# Mutating a minibinder against citrate lyase holo-[acyl-carrier protein] synthase

The target, a gammaproteobacterial citrate lyase holo-[acyl-carrier protein] synthase: MQQILSLTDGPEVTLDQMLQTRDLRARNQRQWLVKHNMPLISLTLVVPGSIKYSSGAQYLFNTALHNIENTCHTHNFLIAAKQNFSTVCGYEALLSVQADAAQLKAICIELEEKHPLGRLWDIDIICPHKGIISRQTTEFNARPCLVCEEDAHACARSRKHSLLELIKVIEEKINAFQCCPK

The starting binder, 63 residues long: DKKFYKYFEKYFSEESLERLAEDEDFKEKEEERFANLFASPEEFDEFLELLDYYRKKLKKEKK

Co-folded model of the target and the binder:
């Protein structure tokens, strides 16, 4: 019997906790770039609301990490170092990868764009000397709203959808994927 | 006004603020990540306005 994954089966965190986690993440990234001196993958999740640690979030994170590792393997990129972080503020990973940074970014963009759950992933590539590798304007597509597939930015600003609606839609996507991964 | 602005700057490095101004994908992901963490809808709106302000300010300074 398949486990039902929830985005609400964990503790709530505050804005202050999330902002502090952001500061810690930036410091960890800098330390890793100094230590390993190669492109760095920084994986986080894009999940709304105050619950960042949950069975649904864990599944999202593990799926992203698995896909990142498989993609690196397929391209013969060596993952020289890897560490996962799990706190009440969510799931994160750092992976130092021996690869061309632009190629790595393009592959990670494809994961975010093509995978059924990729809309919920944030896969950053950071170079030791060039810094964060951003999407170029030709690579950027406006993010679709999770509920109605219109512009997510416009929906958020107008408060068109409640948090409960957003959570329910995300949970449905996760559980649908878990049932039929391919 | 200035209290929230200073609070925002406390937790965002100059590099992060520059990224919010120049990287639309990053900006939108941050907005979603922090959605519904604010005490009120008005505070969330102020957060979004501050992001828009920095985007406009940095674009003007680079021209």
């Amino acid at each position: 019997m398949q486990q039902i994954l929830s985005l609400t089966d964990g503790p709530e965190v505050t804005l202050d906790q999330m902002l502090q986690t952001r500061d810690l993440r930036a410091r960890n990234q800098r330390q890793w770039l100094v230590k390993h001196n190669m492109p760095l993958i920084s994986l986080t999740l894009v999940v709304p609301g105050s619950i960042k640690y949950s069975s649904g979030a864990q599944y999202l994170f593990n799926t992203a990490l698995h896909n990142i590792e498989n993609t690196c393997h397929t391209h013969n990129f060596l993952i020289a170092a890897k560490q996962n972080f799990s706190t009440v503020c969510g799931y994160e990973a750092l992976l130092s990868v021996q690869a061309d940074a632009a190629q790595l970014k393009a592959i990670c963009i494809e994961l975010e764009e093509k995978h059924p759950l990729g809309r919920l992933w944030d896969i950053d590539i950071i170079c030791p000397h060039k810094g964060i590798i951003s999407r170029q304007t030709t690579e950027f597509n406006a993010r679709p709203c999770l509920v109605c597939e219109e512009d997510a930015h416009a929906c958020a600003r107008s408060r068109k959808h409640s948090l409960l609606e957003l959570i329910k839609v995300i949970e449905e996507k996760i559980n649908a994927f878990q049932c039929c991964p391919k | 006004d200035k209290k929230f602005y200073k609070y925002f700057e406390k937790y965002f490095s100059e590099e992060s603020l520059e990224r919010l101004a120049e990287d639309e994908d990053f900006k939108e992901k941050e907005e979603e990540r922090f959605a519904n963490l604010f005490a009120s809808p008005e505070e969330f709106d102020e957060f979004l306005e501050l992001l828009d302000y920095y985007r406009k300010k940095l674009k003007k300074e680079k021209k």

The site on the target includes a helix bearing Leu15, Met18, Leu19 and Arg22, a loop from Val46 to Lys52, and a charged surface that includes Arg119, Asp122, Arg143, Arg157 and Arg159. Each trial mutates the best design so far and is compared with it. All structures and outcomes here are computed, not measured.

## Around the target's Leu19 and Arg22

Binder Arg33, in the third helix, forms a salt bridge with target Asp122 and hydrogen bonds with Leu45 and Lys52. What would you expect from Arg33Glu?

Expect stronger binding, probably, so the mutation is carried forward. The modelled pose shifts: Glu33 pairs with target Arg22, and binder Glu15 with target Arg30. An acid may suit this arginine-rich site better, though the shift makes the cause hard to isolate.

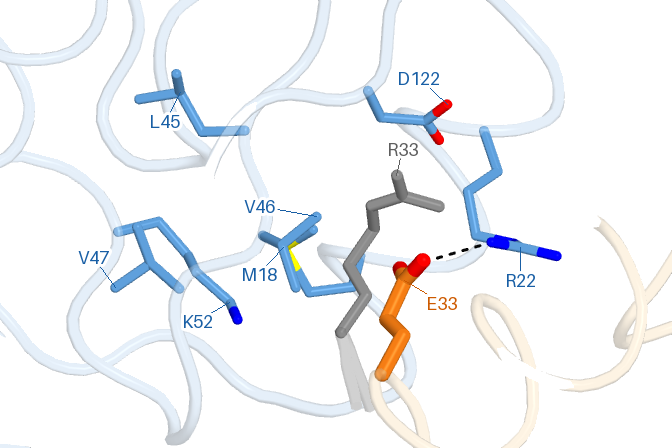
Arg33Glu near target Arg22, Lys52 and Asp122, with the old side chain gray, the new one orange and target residues blue. The close-ups each come from a single predicted structure, whose polar contacts are dashed; the description keeps to bonds found in a majority of the models.

Binder Tyr7, in the first helix, has no lasting contact with the target. How does binding shift, if at all, with Tyr7Leu?

The prediction shifts downward. Leu7 reaches target Leu19, but binder Tyr11 loses its backbone hydrogen bond to target Arg22. The rearrangement may cost more than the new contact supplies.

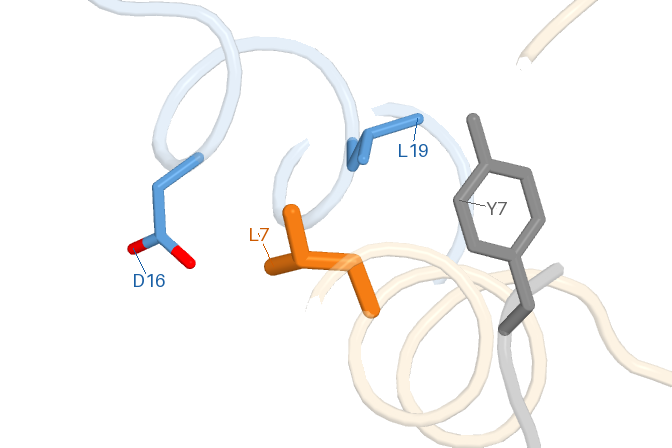
Tyr7Leu near target Asp16 and Leu19, with the old binder laid onto the new pose.

Binder Phe12, in the loop after that helix, grazes target Arg22. Does the Phe12Glu variant bind less well than the best design so far?

Yes, it is predicted to bind far less well, and no reliable pose emerges. An acid beside an arginine looks attractive, but the ring may be needed to support this loop.

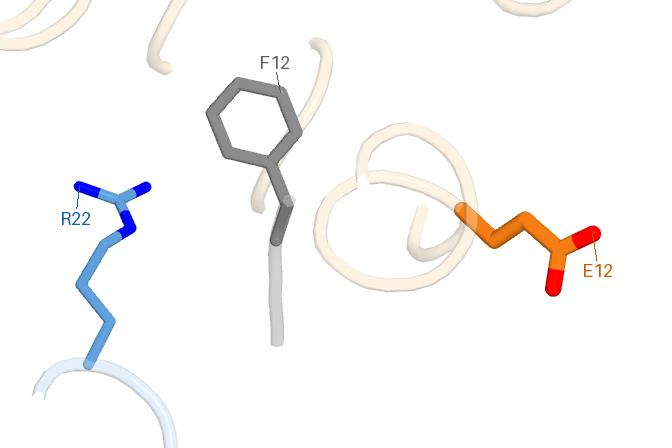
Phe12Glu near target Arg22, with the variant laid onto the earlier pose.

Would Phe12Tyr, which adds a hydroxyl to the same ring beside target Arg22, be preferred?

No, phenylalanine is predicted to bind better. Tyr12 still only brushes Arg22, while the binder's Tyr11 hydrogen bond and Glu15 salt bridge disappear. Even a small polar addition seems to disturb this region.

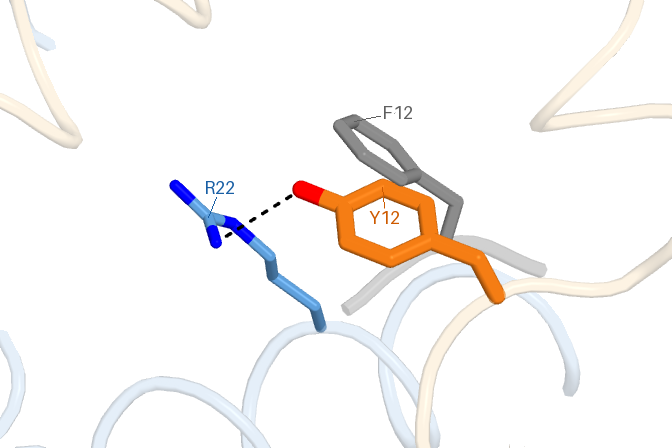
Phe12Tyr beside target Arg22.

## The binder's loops and third helix

Binder Leu37, in the loop after the third helix, rests against target Leu15. What is Leu37Met likely to do to binding?

Likely diminish it. Met37 also reaches target Met18 and Ser50, but binder Asp45 loses its salt bridge to target Arg159, and the Tyr11 hydrogen bond goes too. A flexible chain may touch more surface without holding the loop in place.

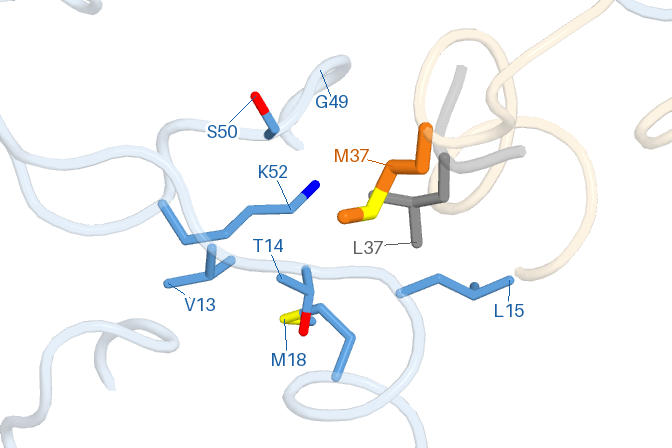
Leu37Met among target Leu15, Met18 and Ser50.

Binder Glu32, in the third helix, forms salt bridges with target Arg119 and Arg143. What would you expect from Glu32Lys?

Expect much weaker binding, with no dependable pose in the model. The likely reason is that a positive charge now faces the arginines that the acid held.

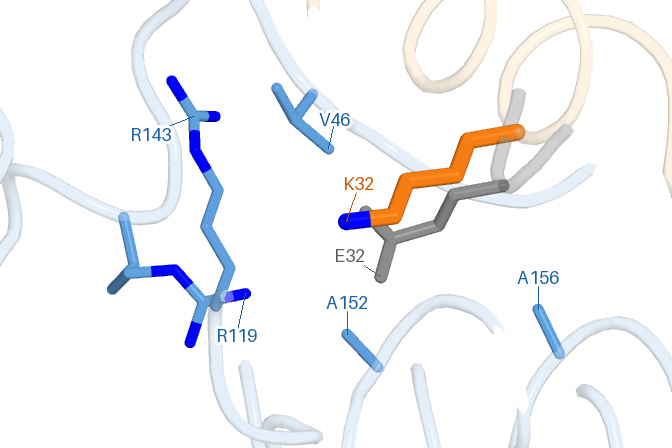
Glu32Lys near target Val46, Arg119 and Arg143.

Binder Phe12 grazes target Arg22, Leu37 lies on target Leu15, and Asp52, in the fourth helix, pairs with target Arg157. How does binding shift with Phe12Tyr + Leu37Asn + Asp52Glu?

The prediction falls steeply, and the binder cannot be placed with confidence. Phe12Tyr is already unfavorable alone, and asparagine puts a polar group on a nonpolar patch, but the blame cannot be divided.

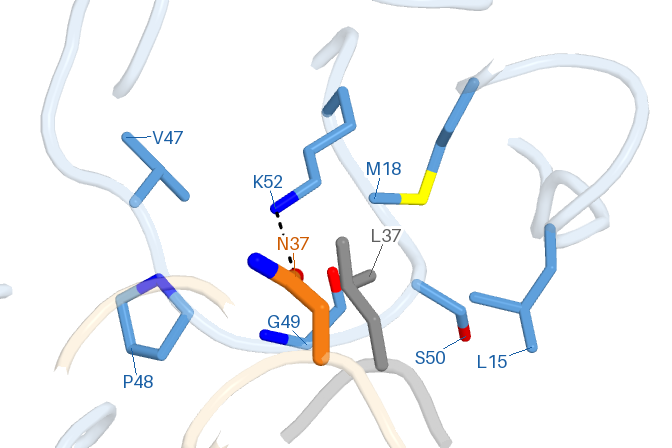
Leu37Asn near target Leu15, Met18 and Ser50.

Binder Ser13 lightly touches target Ala26, while Ala39 and Ser40, also in a loop, make no steady contact. Does Ser13Pro + Ala39Pro + Ser40Glu bind less well than the best design so far?

No, it is predicted to bind better, and all three mutations are kept. Pro13 settles against target Ala26, while Pro39 and Glu40 still lack steady partners. Elsewhere, binder Glu28 gains a hydrogen bond to the backbone of target Arg143, and Glu33 lets go of Arg22. The prolines may stiffen their loops, but no mutation can be credited individually.

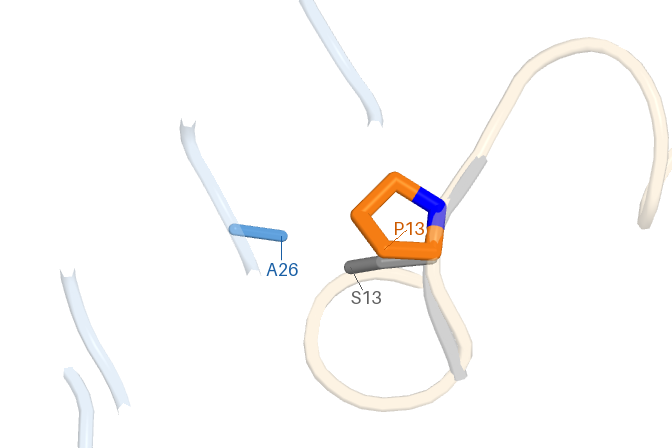
Ser13Pro beside target Ala26.

Binder Tyr7 still has no steady partner, Glu30 pairs with target Arg22, and Leu37 now lies against target Met18 and Ser50. Would Tyr7Leu + Glu30Ile + Leu37Phe be preferred?

Yes, it is predicted to bind better, and the set is carried forward. Leu7 meets target Leu15 and Asp16, while Ile30 only skims Arg22. Phe37 nestles between the target's Val13–Met18 stretch and Gly49, Ser50 and Lys52. A rigid ring plausibly fills this hollow better than leucine or methionine, though it is not tested alone. Tyr7Leu is unfavorable by itself in the earlier background, so it may depend on context or simply be riding along.

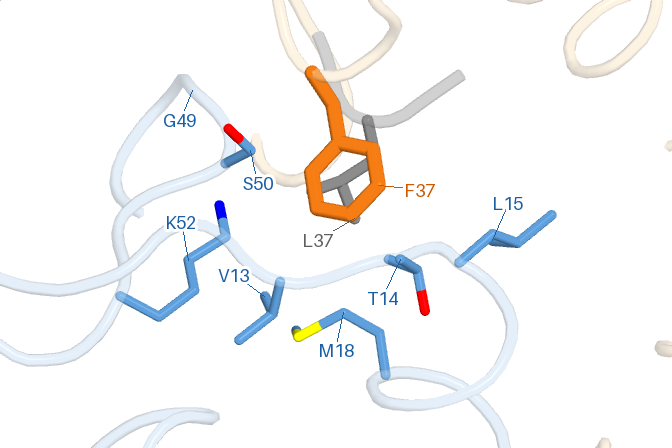
Leu37Phe among target Val13, Leu15, Met18, Ser50 and Lys52.

## The flanking helices and the rim of the site

Binder Glu22, in the second helix, makes no steady target contact. What is Glu22Ser likely to do to binding?

Likely little or nothing, and the mutation is not kept. Ser22 has no partner either, as fits a position away from the interface.

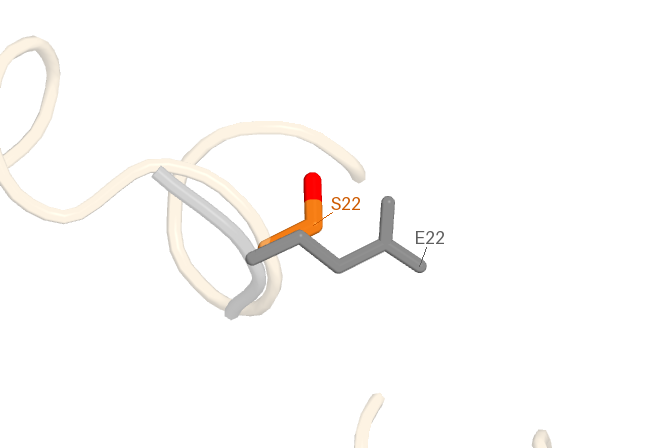
Glu22Ser, with no target residue close enough to draw.

Binder Ser16 has no steady contact, Phe26 brushes target Arg22, and Phe38 sits on target Leu15. What would you expect from Ser16Glu + Phe26Tyr + Phe38Leu?

Expect far weaker binding. Glu16 and Tyr26 both make polar contacts with target Arg22, and Leu38 stays on Leu15 while its backbone bonds to Arg159. However, binder Phe8, Pro13 and Glu24 lose their packing on target Leu19, Arg22 and Phe140, respectively. The new bonds may not repay the disturbed packing.

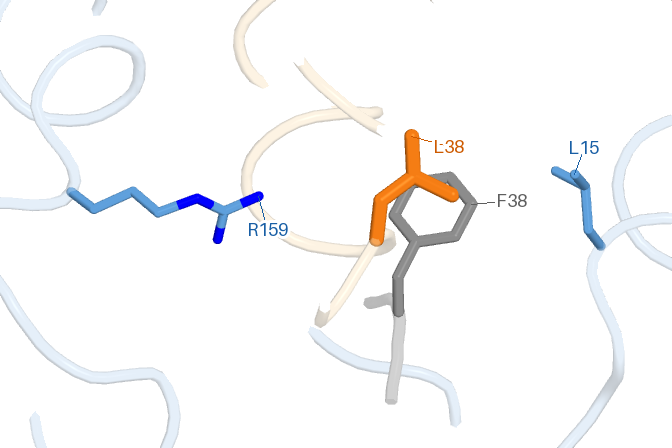
Phe38Leu near target Leu15 and Arg159.

Binder Phe12 now rests against target Arg22. How does binding shift with Phe12Met?

The prediction shifts downward. Met12 contacts target Leu19 instead, binder Pro13 leaves Arg22, and binder Glu28 loses its hold on target Phe140 and Arg143. Alongside the glutamate and tyrosine results, this suggests a need for a plain aromatic ring.

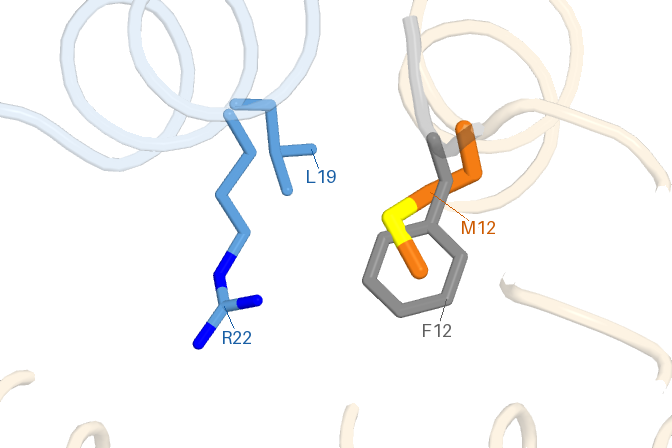
Phe12Met near target Leu19 and Arg22.

Binder Glu15 pairs with target Arg30, Asp45 pairs with target Arg159, and Leu48 lies along target Arg157. Does Glu15Asp + Asp45Glu + Leu48Asp bind less well than the best design so far?

Yes, far less well in the prediction. Asp15 keeps its salt bridge and Asp48 gains one with Arg157, but Glu45 has no steady partner. Perhaps the acid's length matters at 45, or a charge at 48 unsettles the fourth helix; this trial cannot separate the causes.

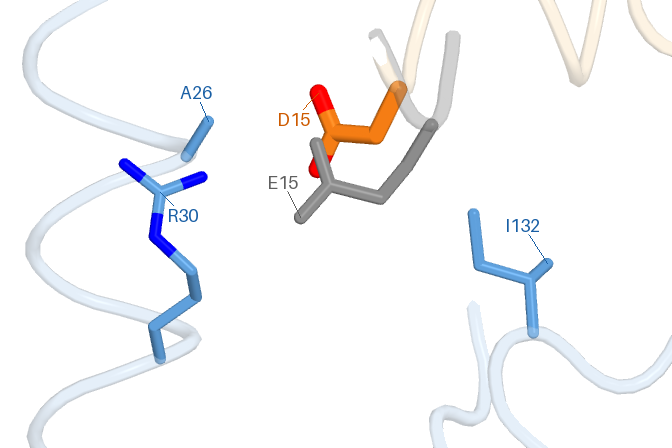
Glu15Asp near target Ala26, Arg30 and Ile132.

Binder Lys2, near the amino terminus, has no steady target contact. Would Lys2Asn be preferred?

Yes, it is predicted to bind better, and it is kept. Asn2 has no partner either. Binder Phe12 gains contact with target Leu19, and Lys27 loses a hydrogen bond to target His153, but the contacts do not clearly explain the gain.

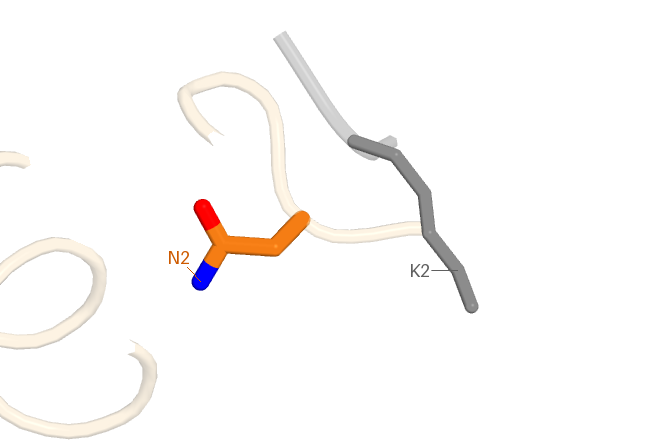
Lys2Asn, with no target residue within drawing range.

Binder Asp25, in the third helix, pairs with target Arg135, touches Phe140 and sits near the like-charged Glu112. What is Asp25Glu likely to do?

Likely leave binding about the same, so Asp25 stays. Glu25 has the same partners, suggesting room for either acid.

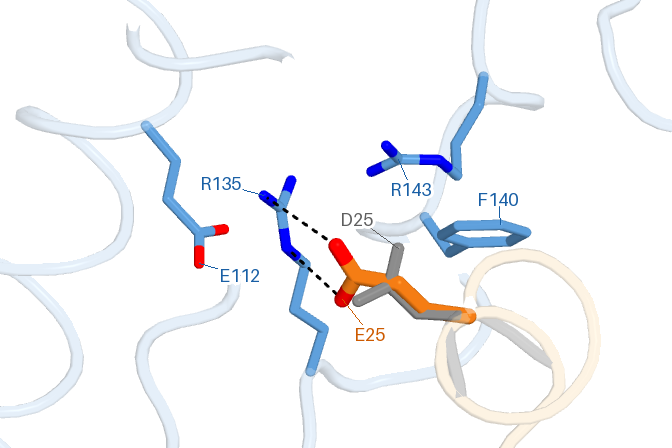
Asp25Glu among target Glu112, Arg135, Phe140 and Arg143.

Binder Ser16 lacks a steady partner, Phe38 rests on target Leu15, and Asp52 pairs with target Arg157. What would you expect from Ser16Glu + Phe38Leu + Asp52Val?

Expect much weaker binding. Glu16 pairs with target Arg22, but Leu38 leaves Leu15, Val52 cannot make the salt bridge, and binder Phe8 and Phe12 come off target Leu19. Both variants containing Ser16Glu + Phe38Leu fare poorly, which casts suspicion on that pair without singling out either mutation.

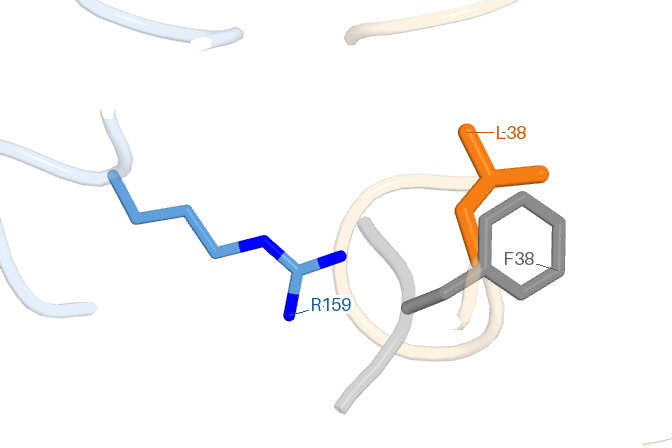
Phe38Leu near target Arg159, with the old binder laid onto the new pose.

## The whole interface

The best design overall carries Lys2Asn + Tyr7Leu + Ser13Pro + Glu30Ile + Arg33Glu + Leu37Phe + Ala39Pro + Ser40Glu. It is predicted to bind far better than the start, with a confidently modelled interface.

Its sequence: DNKFYKLFEKYFPEESLERLAEDEDFKEKIEEEFANFFPEPEEFDEFLELLDYYRKKLKKEKK

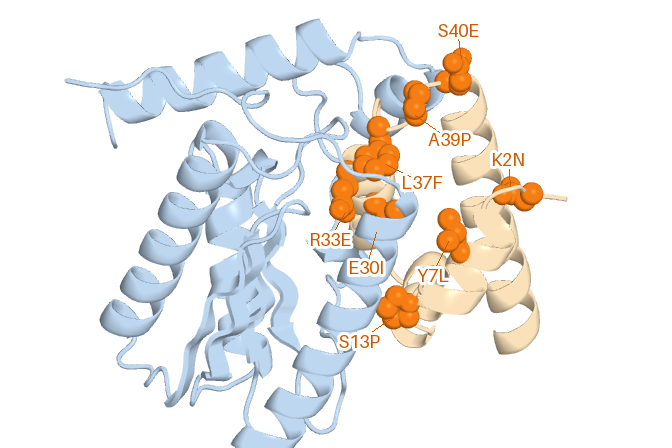
The final complex, with the target pale blue, the binder pale orange and side chains that differ from the start as orange spheres.

The predictions favor nonpolar, mostly aromatic cover for the target's Leu15, Met18 and Leu19, supplied by binder Phe4, Phe8, Tyr11, Phe12, Phe34, Phe37, Phe38 and Phe47. Phenylalanine beats every alternative tried at 12. The case for Phe37 and Pro13 rests on combined mutations.

They also favor acids facing the target's arginines. The clearest evidence is for binder Glu32, against Arg119 and Arg143, and Glu33, near Arg22. The final model also pairs binder Glu15 with Arg30, Asp25 with Arg135, Asp45 with Arg159, and Glu31 and Asp52 with Arg157. Either acid serves at 25. Binder Arg19 and Lys29 supply positive charge where the target offers Asp124, Glu112 and Asp122.

The predictions argue against a positive charge at binder position 32 or 33, against replacing Phe12, and against methionine at 37. More tentatively, they disfavor a polar residue at 37, an acid at 48, and Ser16Glu together with Phe38Leu. Above all, they discourage adding a salt bridge at the expense of the packing around the target's Leu15 and Leu19.